Designing an antibody against a halobacterial DUF433 protein

This site on a DUF433 domain-containing protein from Halobacteria poses a mixed chemical problem. Its helices expose greasy and aromatic side chains beside charged ones, and a short glycine-rich turn offers mostly backbone, so an antibody must cover nonpolar surface without stranding polar groups. All structures and binding verdicts here came from computation, not experiment.

Target sequence: MTIVADEDILGGEPRVEGTRIGVRHIAGKVVSGGQTPAYVADQYDISLASVYEALSYYYANLEEMKGFERENAEAFERVHDDGLQPKEPVS

Starting antibody Fv: VH: QVQLQQPGTDLVKPGASVKLSCKASGYTNPFFVIHWVKQRPGQGLEWIGNILLLFDGTNQNEKFKNKATLTVDKSSSTAYMHLSSLTSEDSAVYYCAIAIEGYLYWGQGTTLTVSS VL: DIVMTQSQKFMSTSVGDRVSVTCKASQNIDNDLAWYQQKPGQSPKALIYSASTRASGVPDRFTGSGSGTDFTLTISDVQSEDLTEYFCEQDYSGFITFGGGTKLEIK

The predicted pose of the binder on its target:
Amino acid sequence: MTIVADEDILGGEPRVEGTRIGVRHIAGKVVSGGQTPAYVADQYDISLASVYEALSYYYANLEEMKGFERENAEAFERVHDDGLQPKEPVS
Amino acid sequence: QVQLQQPGTDLVKPGASVKLSCKASGYTNPFFVIHWVKQRPGQGLEWIGNILLLFDGTNQNEKFKNKATLTVDKSSSTAYMHLSSLTSEDSAVYYCAIAIEGYLYWGQGTTLTVSS
Amino acid sequence: DIVMTQSQKFMSTSVGDRVSVTCKASQNIDNDLAWYQQKPGQSPKALIYSASTRASGVPDRFTGSGSGTDFTLTISDVQSEDLTEYFCEQDYSGFITFGGGTKLEIK
């Protein structure tokens, strides 16, 4: 189980290898949302080990994780400056 | 039934430090995330940070980086927040809260008064 | 930081009315949005989580809607006990922020 980053996937955010599931989003569900690692593993169809690996990465790299929040906001503004608005919720 | 026990009040002098406690009980999930939130009179809610007991991991609002230190005593299921160099701006209600299924379950808060 | 904006600080309504409280995020937060009610002198209590799911014991007159950046708490058939303060909260990435609050007052 490996945490990887690739600029073409999630804007380069760390993710669970072989998925589009970001470390930051796993941490959001567990750390902020209080969902158990097992529940998150089941919901994302990934191993429990991958969830714990993501949590370990998150806490080891908090400044990096915060930096991606800023980058996401800038990317979001560019999409909405084009007049594009999400018309359907993404799940 | 989850319960979060906080002392109701604490009175301290400017320049001092204080350690606020939050004891969790009635919780069977081995995974504990305790959040701390500040609310000054007539003001909104400010998230201070949280601590995840399993990894002993903390996230913290940058505004409180040099003001608050979050710790936990795993044997007593008690979270602590240490506030340093107190001023009148630190007079507030301080809540602890536990994250459950996507939302916060709140303690009753500790009213901290910093008075000369 | 993800900024959560509640543009109406005060809203006037009457018992029996339908009222909507809005909350806007400064970036996409998917559905990671909760609504809290806070009565004077009390701690906040959860109403809605995941944008639209009612917390246990919350009356069905409270509904949440929206996703992405624009979120709404709707109270149908407003009761006198509902005339209090409401906060939105995001938990998208482990760093929490709250909206500034909306106080619902008698008209």
């Amino acid at each position: 189980m490996t945490i990887v980053a690739d600029e073409d996937i999630l804007g380069g955010e760390p993710r669970v290898e072989g998925t589009r599931i970001g470390v930051r989003h796993i941490a959001g569900k567990v750390v902020s949302g209080g969902q158990t690692p097992a529940y998150v593993a089941d919901q994302y169809d990934i191993s429990l080990a991958s969830v714990y690996e993501a949590l370990s990465y998150y806490y080891a790299n908090l400044e990096e994780m915060k930096g991606f929040e800023r980058e996401n906001a800038e990317a979001f503004e560019r999409v909405h400056d084009d007049g594009l608005q999400p018309k359907e919720p993404v799940s | 039934q989850v319960q979060l026990q906080q002392p109701g009040t604490d009175l301290v002098k400017p320049g001092a430090s204080v350690k606020l406690s939050c004891k969790a009980s009635g919780y069977t999930n081995p995974f504990f995330v305790i959040h701390w939130v500040k609310q000054r009179p007539g003001q909104g809610l400010e998230w201070i940070g949280n601590i995840l007991l399993l990894f002993d991991g903390t996230n913290q609002n940058e505004k409180f980086k040099n003001k608050a230190t979050l710790t936990v005593d795993k044997s007593s299921s008690t979270a602590y927040m240490h506030l340093s160099s107190l001023t009148s701006e630190d007079s507030a209600v301080y809540y602890c809260a536990i994250a459950i299924e996507g939302y916060l379950y709140w303690g009753q808060g500790t009213t901290l008064t910093v008075s000369s | 930081d993800i900024v959560m904006t509640q543009s109406q600080k005060f809203m006037s309504t009457s018992v029996g009315d339908r009222v909507s409280v809005t909350c806007k995020a400064s970036q996409n937060i998917d559905n990671d949005l909760a609504w809290y009610q806070q009565k004077p002198g009390q701690s906040p209590k959860a109403l809605i989580y995941s944008a639209s799911t009612r917390a246990s014991g919350v009356p069905d007159r409270f509904t949440g809607s929206g996703s992405g950046t624009d979120f709404t708490l709707t109270i149908s058939d407003v009761q006198s006990e509902d005339l209090t303060e409401y906060f939105c909260e995001q938990d998208y990435s482990g760093f929490i922020t709250f909206g500034g609050g909306t106080k619902l007052e008698i008209k």

Numbering is sequential along each chain, with no antibody scheme applied. At the start, the heavy chain met target Val30, Val31, Gly33 and the helix bearing Tyr52, Tyr58 and Tyr59, while the light chain reached target Arg24, Lys29, Ser32 and Glu69, among others. Each variant was built on the best design so far and compared with it.

Heavy-chain F55Y+E101D was predicted to be harmful and was dropped. Heavy-chain Phe55 had rested against target Leu55, and heavy-chain Glu101 had shared a backbone hydrogen bond with target Gly33. The variant could not be placed reliably, so neither the added hydroxyl nor the shorter acid could be singled out.

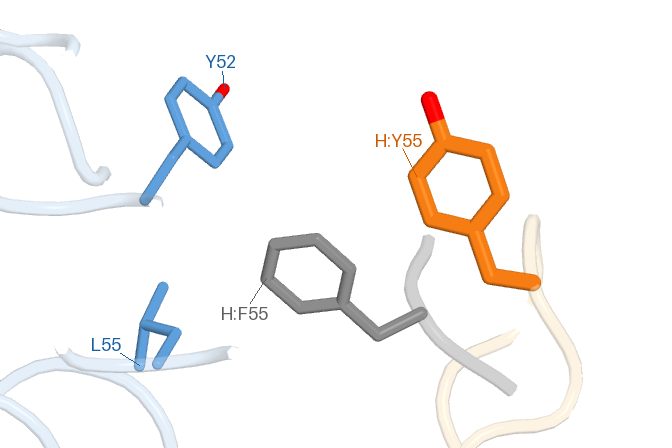
Heavy-chain F55Y is overlaid on the earlier pose near target Tyr52 and Leu55, with the old side chain gray, the new one orange and target residues blue. Here and below, any dashes link polar atoms that lie close in one sampled model; the text goes by what most predictions agree on, which may be fewer bonds.

Heavy-chain L53T + light-chain S93A was predicted to be helpful, and both swaps were kept. Heavy-chain position 53 had no stable target contact either way. In CDR-L3, Ala93 retained the serine's contact with target Arg24 and its backbone hydrogen bond to target Tyr58, but lost the bond to target Glu69. Light-chain Gln27 also lost its bond to that glutamate's backbone, while heavy-chain His35 gained one to the backbone of target Ser32. The serine hydroxyl therefore seemed dispensable, although neither swap was tested alone.

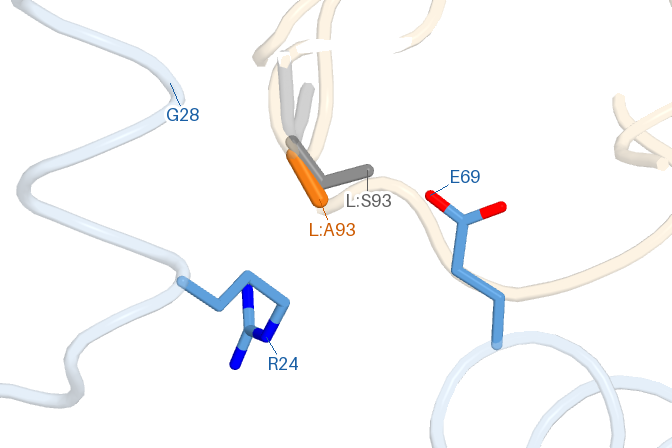
Light-chain S93A is shown with target Arg24, Gly28 and Glu69.

Predicted to be harmless but no improvement, heavy-chain T53P was not adopted. Proline, like threonine, made no lasting target contact. Heavy-chain Leu54 lost touch with target Tyr52, and light-chain Ala93 with target Arg24, at no evident cost.

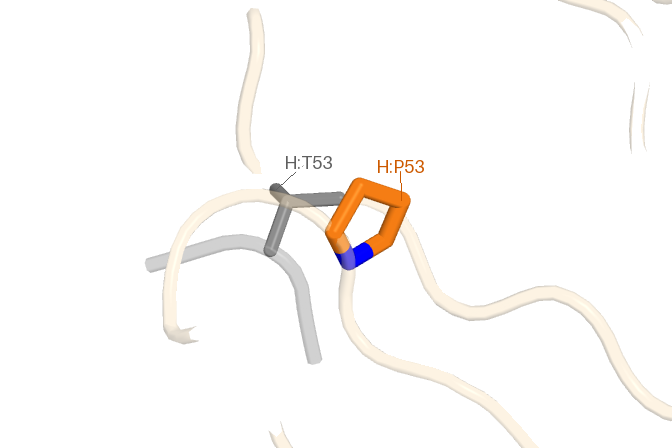
Heavy-chain T53P is shown with no target residue near enough to draw.

Heavy-chain L54M+F55H was predicted to be very harmful. In CDR-H2, Leu54 had lain against target Tyr52, and its neighbor Phe55 against target Leu55, Ser56 and Tyr59. No dependable pose emerged afterward. A flexible methionine and a more polar histidine may have suited this largely nonpolar helix face poorly.

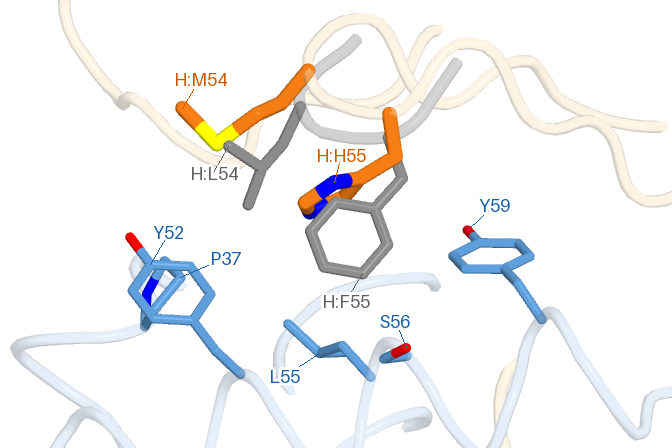
Heavy-chain L54M+F55H is overlaid on the earlier pose near target Tyr52, Leu55, Ser56 and Tyr59.

The prediction for heavy-chain N59M + light-chain A93H was also strongly harmful. Both original residues had hydrogen-bonded to target Tyr58, the alanine through its backbone, and the variant's placement was uncertain. Methionine lacks asparagine's polar amide and histidine needs more room than alanine, so either could have been responsible.

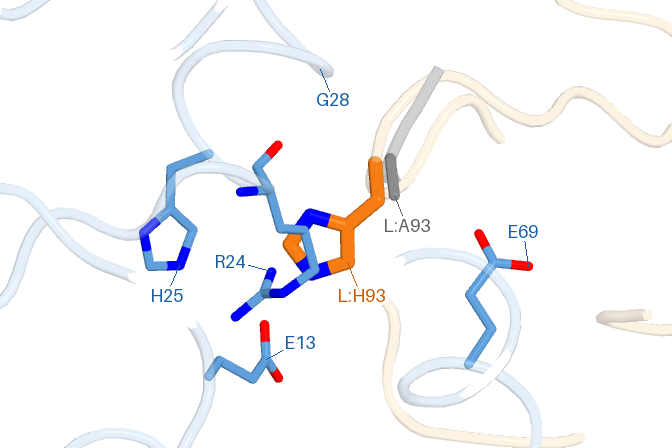
Light-chain A93H is overlaid on the earlier pose near target Arg24, His25, Gly28 and Glu69.

Heavy-chain E101Y + light-chain D91T was predicted to be helpful and became the best design so far. Heavy-chain Glu101 had by then only grazed the target's turn, whereas Tyr101 formed a backbone-to-backbone hydrogen bond with target Gly34. Light-chain Thr91 stayed against target Ser32, as the aspartate had. Heavy-chain His35 switched from target Ser32 to Val31, and target Tyr59 gained a hydrogen bond from heavy-chain Asn50 while losing contact with heavy-chain Phe55. Removing two acids beside an uncharged turn may have eased its burial, but the credit belonged to the pair.

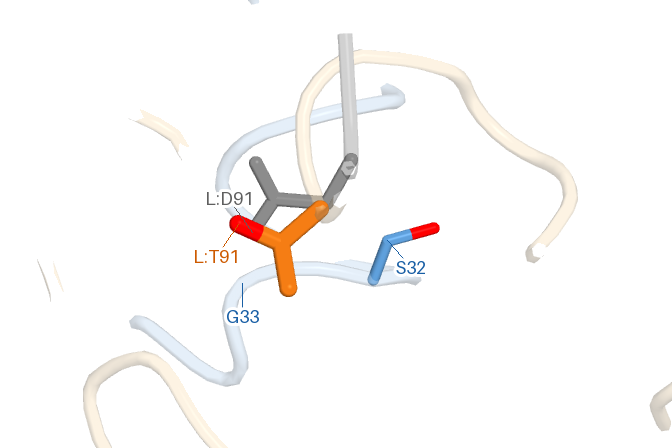
Light-chain D91T is shown with target Ser32 and Gly33.

A harmful effect was predicted for heavy-chain Y101N + light-chain F95N. Heavy-chain Asn101 preserved the backbone bond to target Gly34. Light-chain Phe95 had leaned on target Glu69, while Asn95 only brushed target Ser32, Tyr58 and Glu69. Lost aromatic surface, at either position, was a plausible cause.

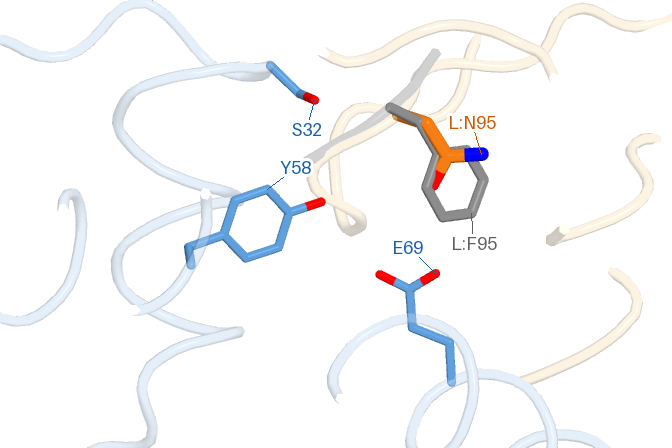
Light-chain F95N is shown with target Ser32, Tyr58 and Glu69.

Heavy-chain A99I+Y101K was predicted to be severely harmful. Ala99, at the base of CDR-H3, had just skimmed target Val31 through Gly34, whereas isoleucine pressed on target Ser32, Gly33 and Gly34. Heavy-chain Lys101 lost the backbone bond and scarcely reached target Gly33. The added bulk may have hindered backbone pairing, though the lysine could also have contributed.

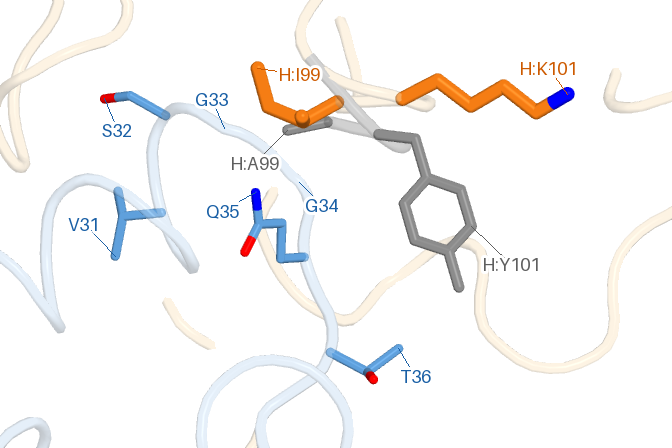
Heavy-chain A99I+Y101K is shown with target Val31 through Thr36.

On its own, heavy-chain N59E was predicted to be helpful, and it was carried forward. In the preceding model, this CDR-H2 asparagine had sat against target Tyr59 and Leu62. Glutamate kept the leucine contact and both lay against and hydrogen-bonded to target Tyr58. Its extra length probably let the carboxylate reach the phenol while its methylenes covered nonpolar surface. Light-chain Ile2 also gained contact with target Glu69, and the backbone of light-chain Gly94 bonded to target Ser32.

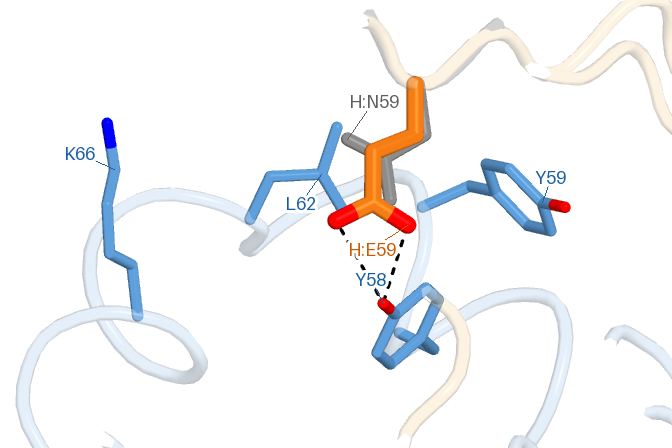
Heavy-chain N59E is shown with target Tyr58, Tyr59, Leu62 and Lys66.

Heavy-chain A99V was predicted to be very harmful. Where alanine had made only glancing contacts, valine bore against target Gly33 and Gly34, and light-chain Ile2 came away from target Glu69. This lone swap suggested that even two extra methyl groups crowded the turn. More contact did not mean a better fit.

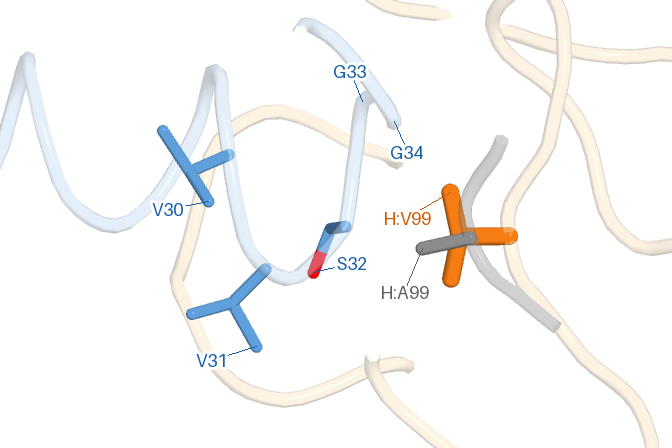
Heavy-chain A99V is shown with target Val30 through Gly34.

For light-chain F95L, the predicted effect was strongly harmful. The ring's contact with target Glu69 dwindled to a faint touch. The turn was also held differently: heavy-chain Tyr101 moved its backbone bond from target Gly34 to Gly33, and heavy-chain Tyr103 and light-chain Thr91 lost their contacts with target Gly33. Hydrophobicity alone seemed insufficient, and the flat ring may have helped seat both CDR3 loops.

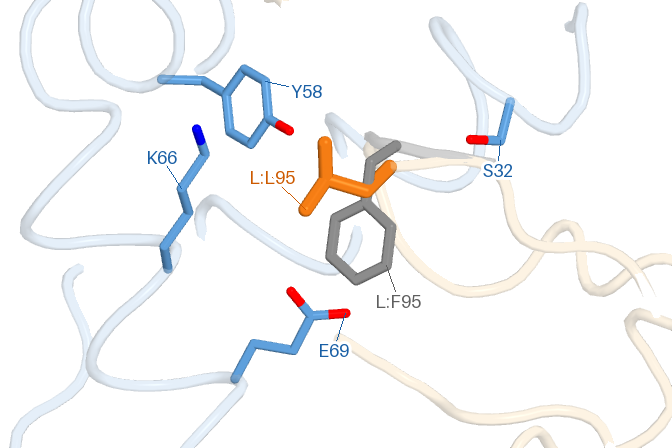
Light-chain F95L is shown with target Ser32, Tyr58, Lys66 and Glu69.

Heavy-chain L52P was predicted to be essentially neutral and was not kept. Leucine had touched target Leu55 and Tyr59, and proline retained only the tyrosine. Heavy-chain Tyr103 lost its bond to target Gly33, but a new contact between heavy-chain Asn29 and target Thr36 may have compensated.

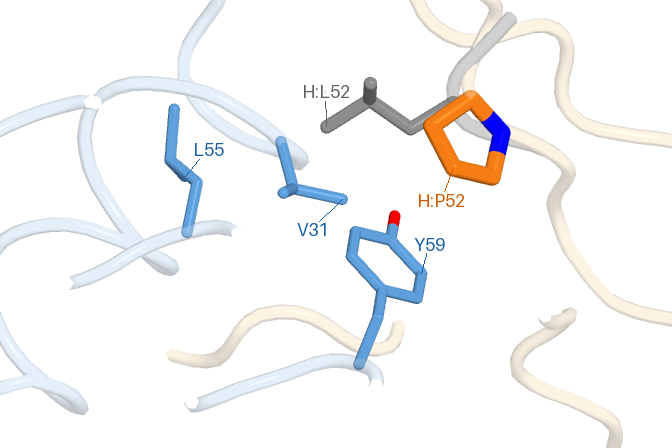
Heavy-chain L52P is shown with target Val31, Leu55 and Tyr59.

Heavy-chain V33F+A99L came out as very harmful in the prediction. Val33 in CDR-H1 had nestled against target Val31, with heavy-chain Ala99 just within reach of the same residue. No trustworthy pose remained. Crowding was a reasonable guess, since both side chains grew.

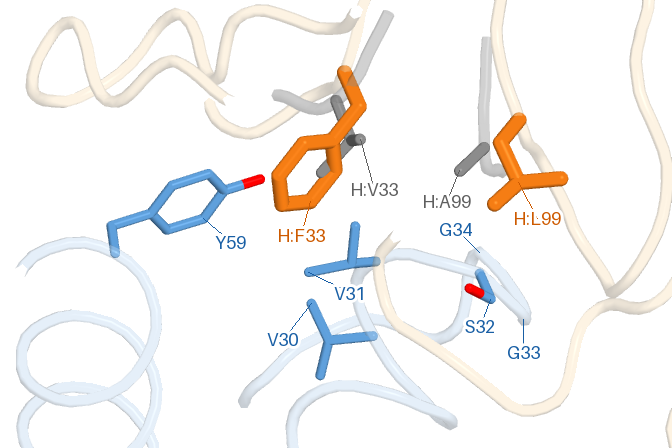
Heavy-chain V33F+A99L is shown with target Val30 through Gly34 and Tyr59.

Light-chain N28M+Y92D was predicted to be harmless, leaving the best design so far unchanged. Met28 in CDR-L1 settled onto target Phe76, which asparagine had hardly reached. Light-chain Asp92 gave up the tyrosine's packing and backbone hydrogen bond with target Arg24. The gain and loss may have cancelled, or both may have mattered little.

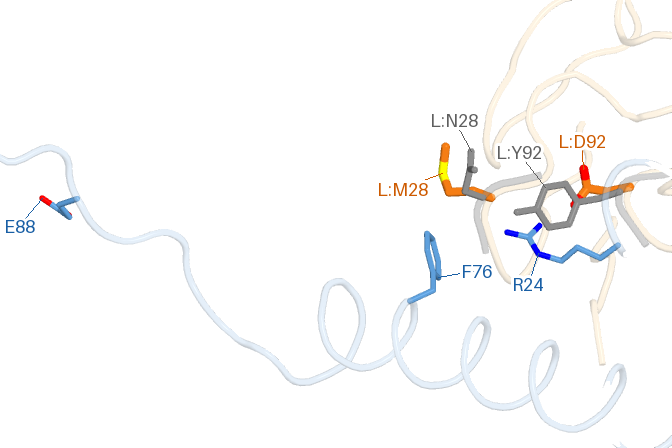
Light-chain N28M+Y92D is shown with target Arg24, Phe76 and Glu88.

Light-chain G94Q+F95W was predicted to be severely harmful. Glutamine kept the glycine's backbone bond to target Ser32, added contacts with target Ala27, Val31 and Tyr58, and hydrogen-bonded to that tyrosine. Tryptophan lay against target Lys66 instead of Glu69. Meanwhile, heavy-chain Tyr103 lost its bond to target Gly33, and light-chain Ile2 and Thr91 parted from target Glu69 and Ser32, respectively. The bulkier loop apparently made its new contacts at the expense of the surrounding fit.

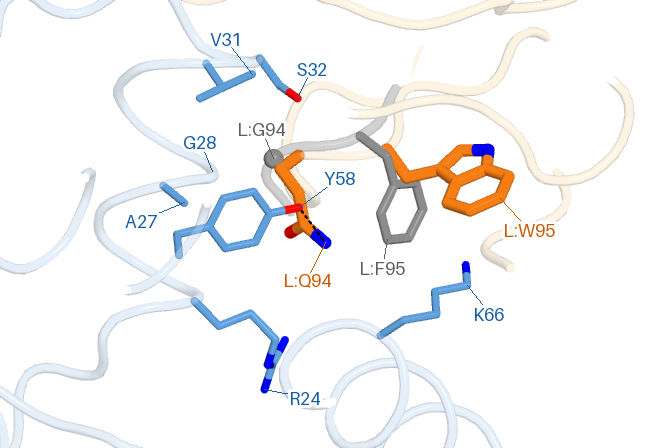
Light-chain G94Q+F95W is shown with target Ala27, Val31, Ser32, Tyr58 and Lys66.

A strongly harmful result was predicted for heavy-chain L54I+A99D. Isoleucine only grazed target Tyr52, where leucine had rested, and aspartate came up against target Gly34. The antibody shifted, breaking the backbone bonds from heavy-chain Tyr101 to target Gly34 and from light-chain Gly94 to target Ser32. This fitted the idea of limited room at heavy-chain position 99, perhaps compounded by burying a charge, though the isoleucine's share was unknown.

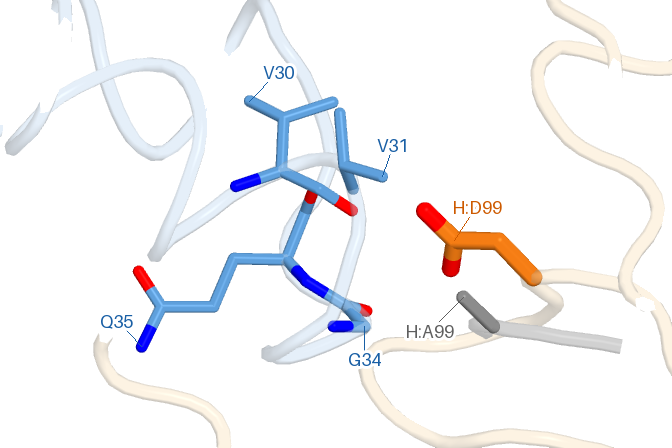
Heavy-chain A99D is shown with target Val30, Val31, Gly34 and Gln35.

Heavy-chain N50T was predicted to be harmful and was discarded. This CDR-H2 asparagine had both touched and hydrogen-bonded to target Tyr59. Threonine made only marginal contact, probably because its polar group had less reach. Heavy-chain Val33 also lost target Val31, and heavy-chain Tyr103 and light-chain Thr91 lost target Gly33.

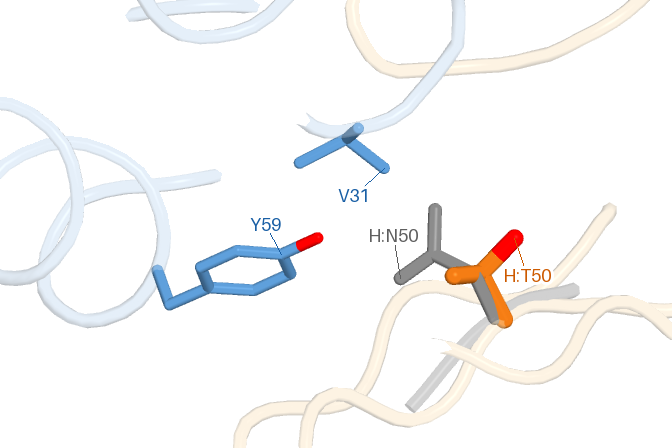
Heavy-chain N50T is shown with target Val31 and Tyr59.

The best design overall carried heavy-chain L53T+N59E+E101Y and light-chain D91T+S93A. It was predicted to be far better than the start, with a confidently modelled interface.

Final sequence: VH: QVQLQQPGTDLVKPGASVKLSCKASGYTNPFFVIHWVKQRPGQGLEWIGNILTLFDGTEQNEKFKNKATLTVDKSSSTAYMHLSSLTSEDSAVYYCAIAIYGYLYWGQGTTLTVSS VL: DIVMTQSQKFMSTSVGDRVSVTCKASQNIDNDLAWYQQKPGQSPKALIYSASTRASGVPDRFTGSGSGTDFTLTISDVQSEDLTEYFCEQTYAGFITFGGGTKLEIK

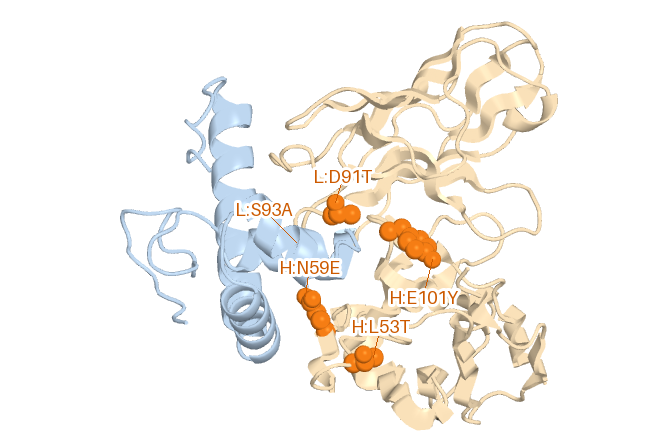
The final complex is shown with the target pale blue, the antibody pale orange and side chains that differ from the start as orange spheres.

The predictions favored a close backbone grip on target Val31 through Gly34, supplied by the main chain of heavy-chain Tyr101, Gly102 and Tyr103 and light-chain Ala93 and Gly94, with help from heavy-chain His35. Uncharged residues at heavy-chain 101 and light-chain 91 were favored as a tyrosine and threonine pair. Target Tyr58 and Tyr59 suited polar partners with enough reach, namely heavy-chain Glu59 and Asn50. Nonpolar heavy-chain Leu54 and Phe55 covered the adjoining helix face, though they were only changed in double swaps, and light-chain Asp32 held an untested salt bridge to target Lys29.

Heavy-chain positions 52 and 53 tolerated change, as did light-chain 28 and 92 together. Above all, the predictions argued against enlarging heavy-chain Ala99, replacing light-chain Phe95, or adding side-chain contacts at the cost of backbone hydrogen bonds to the target's turn.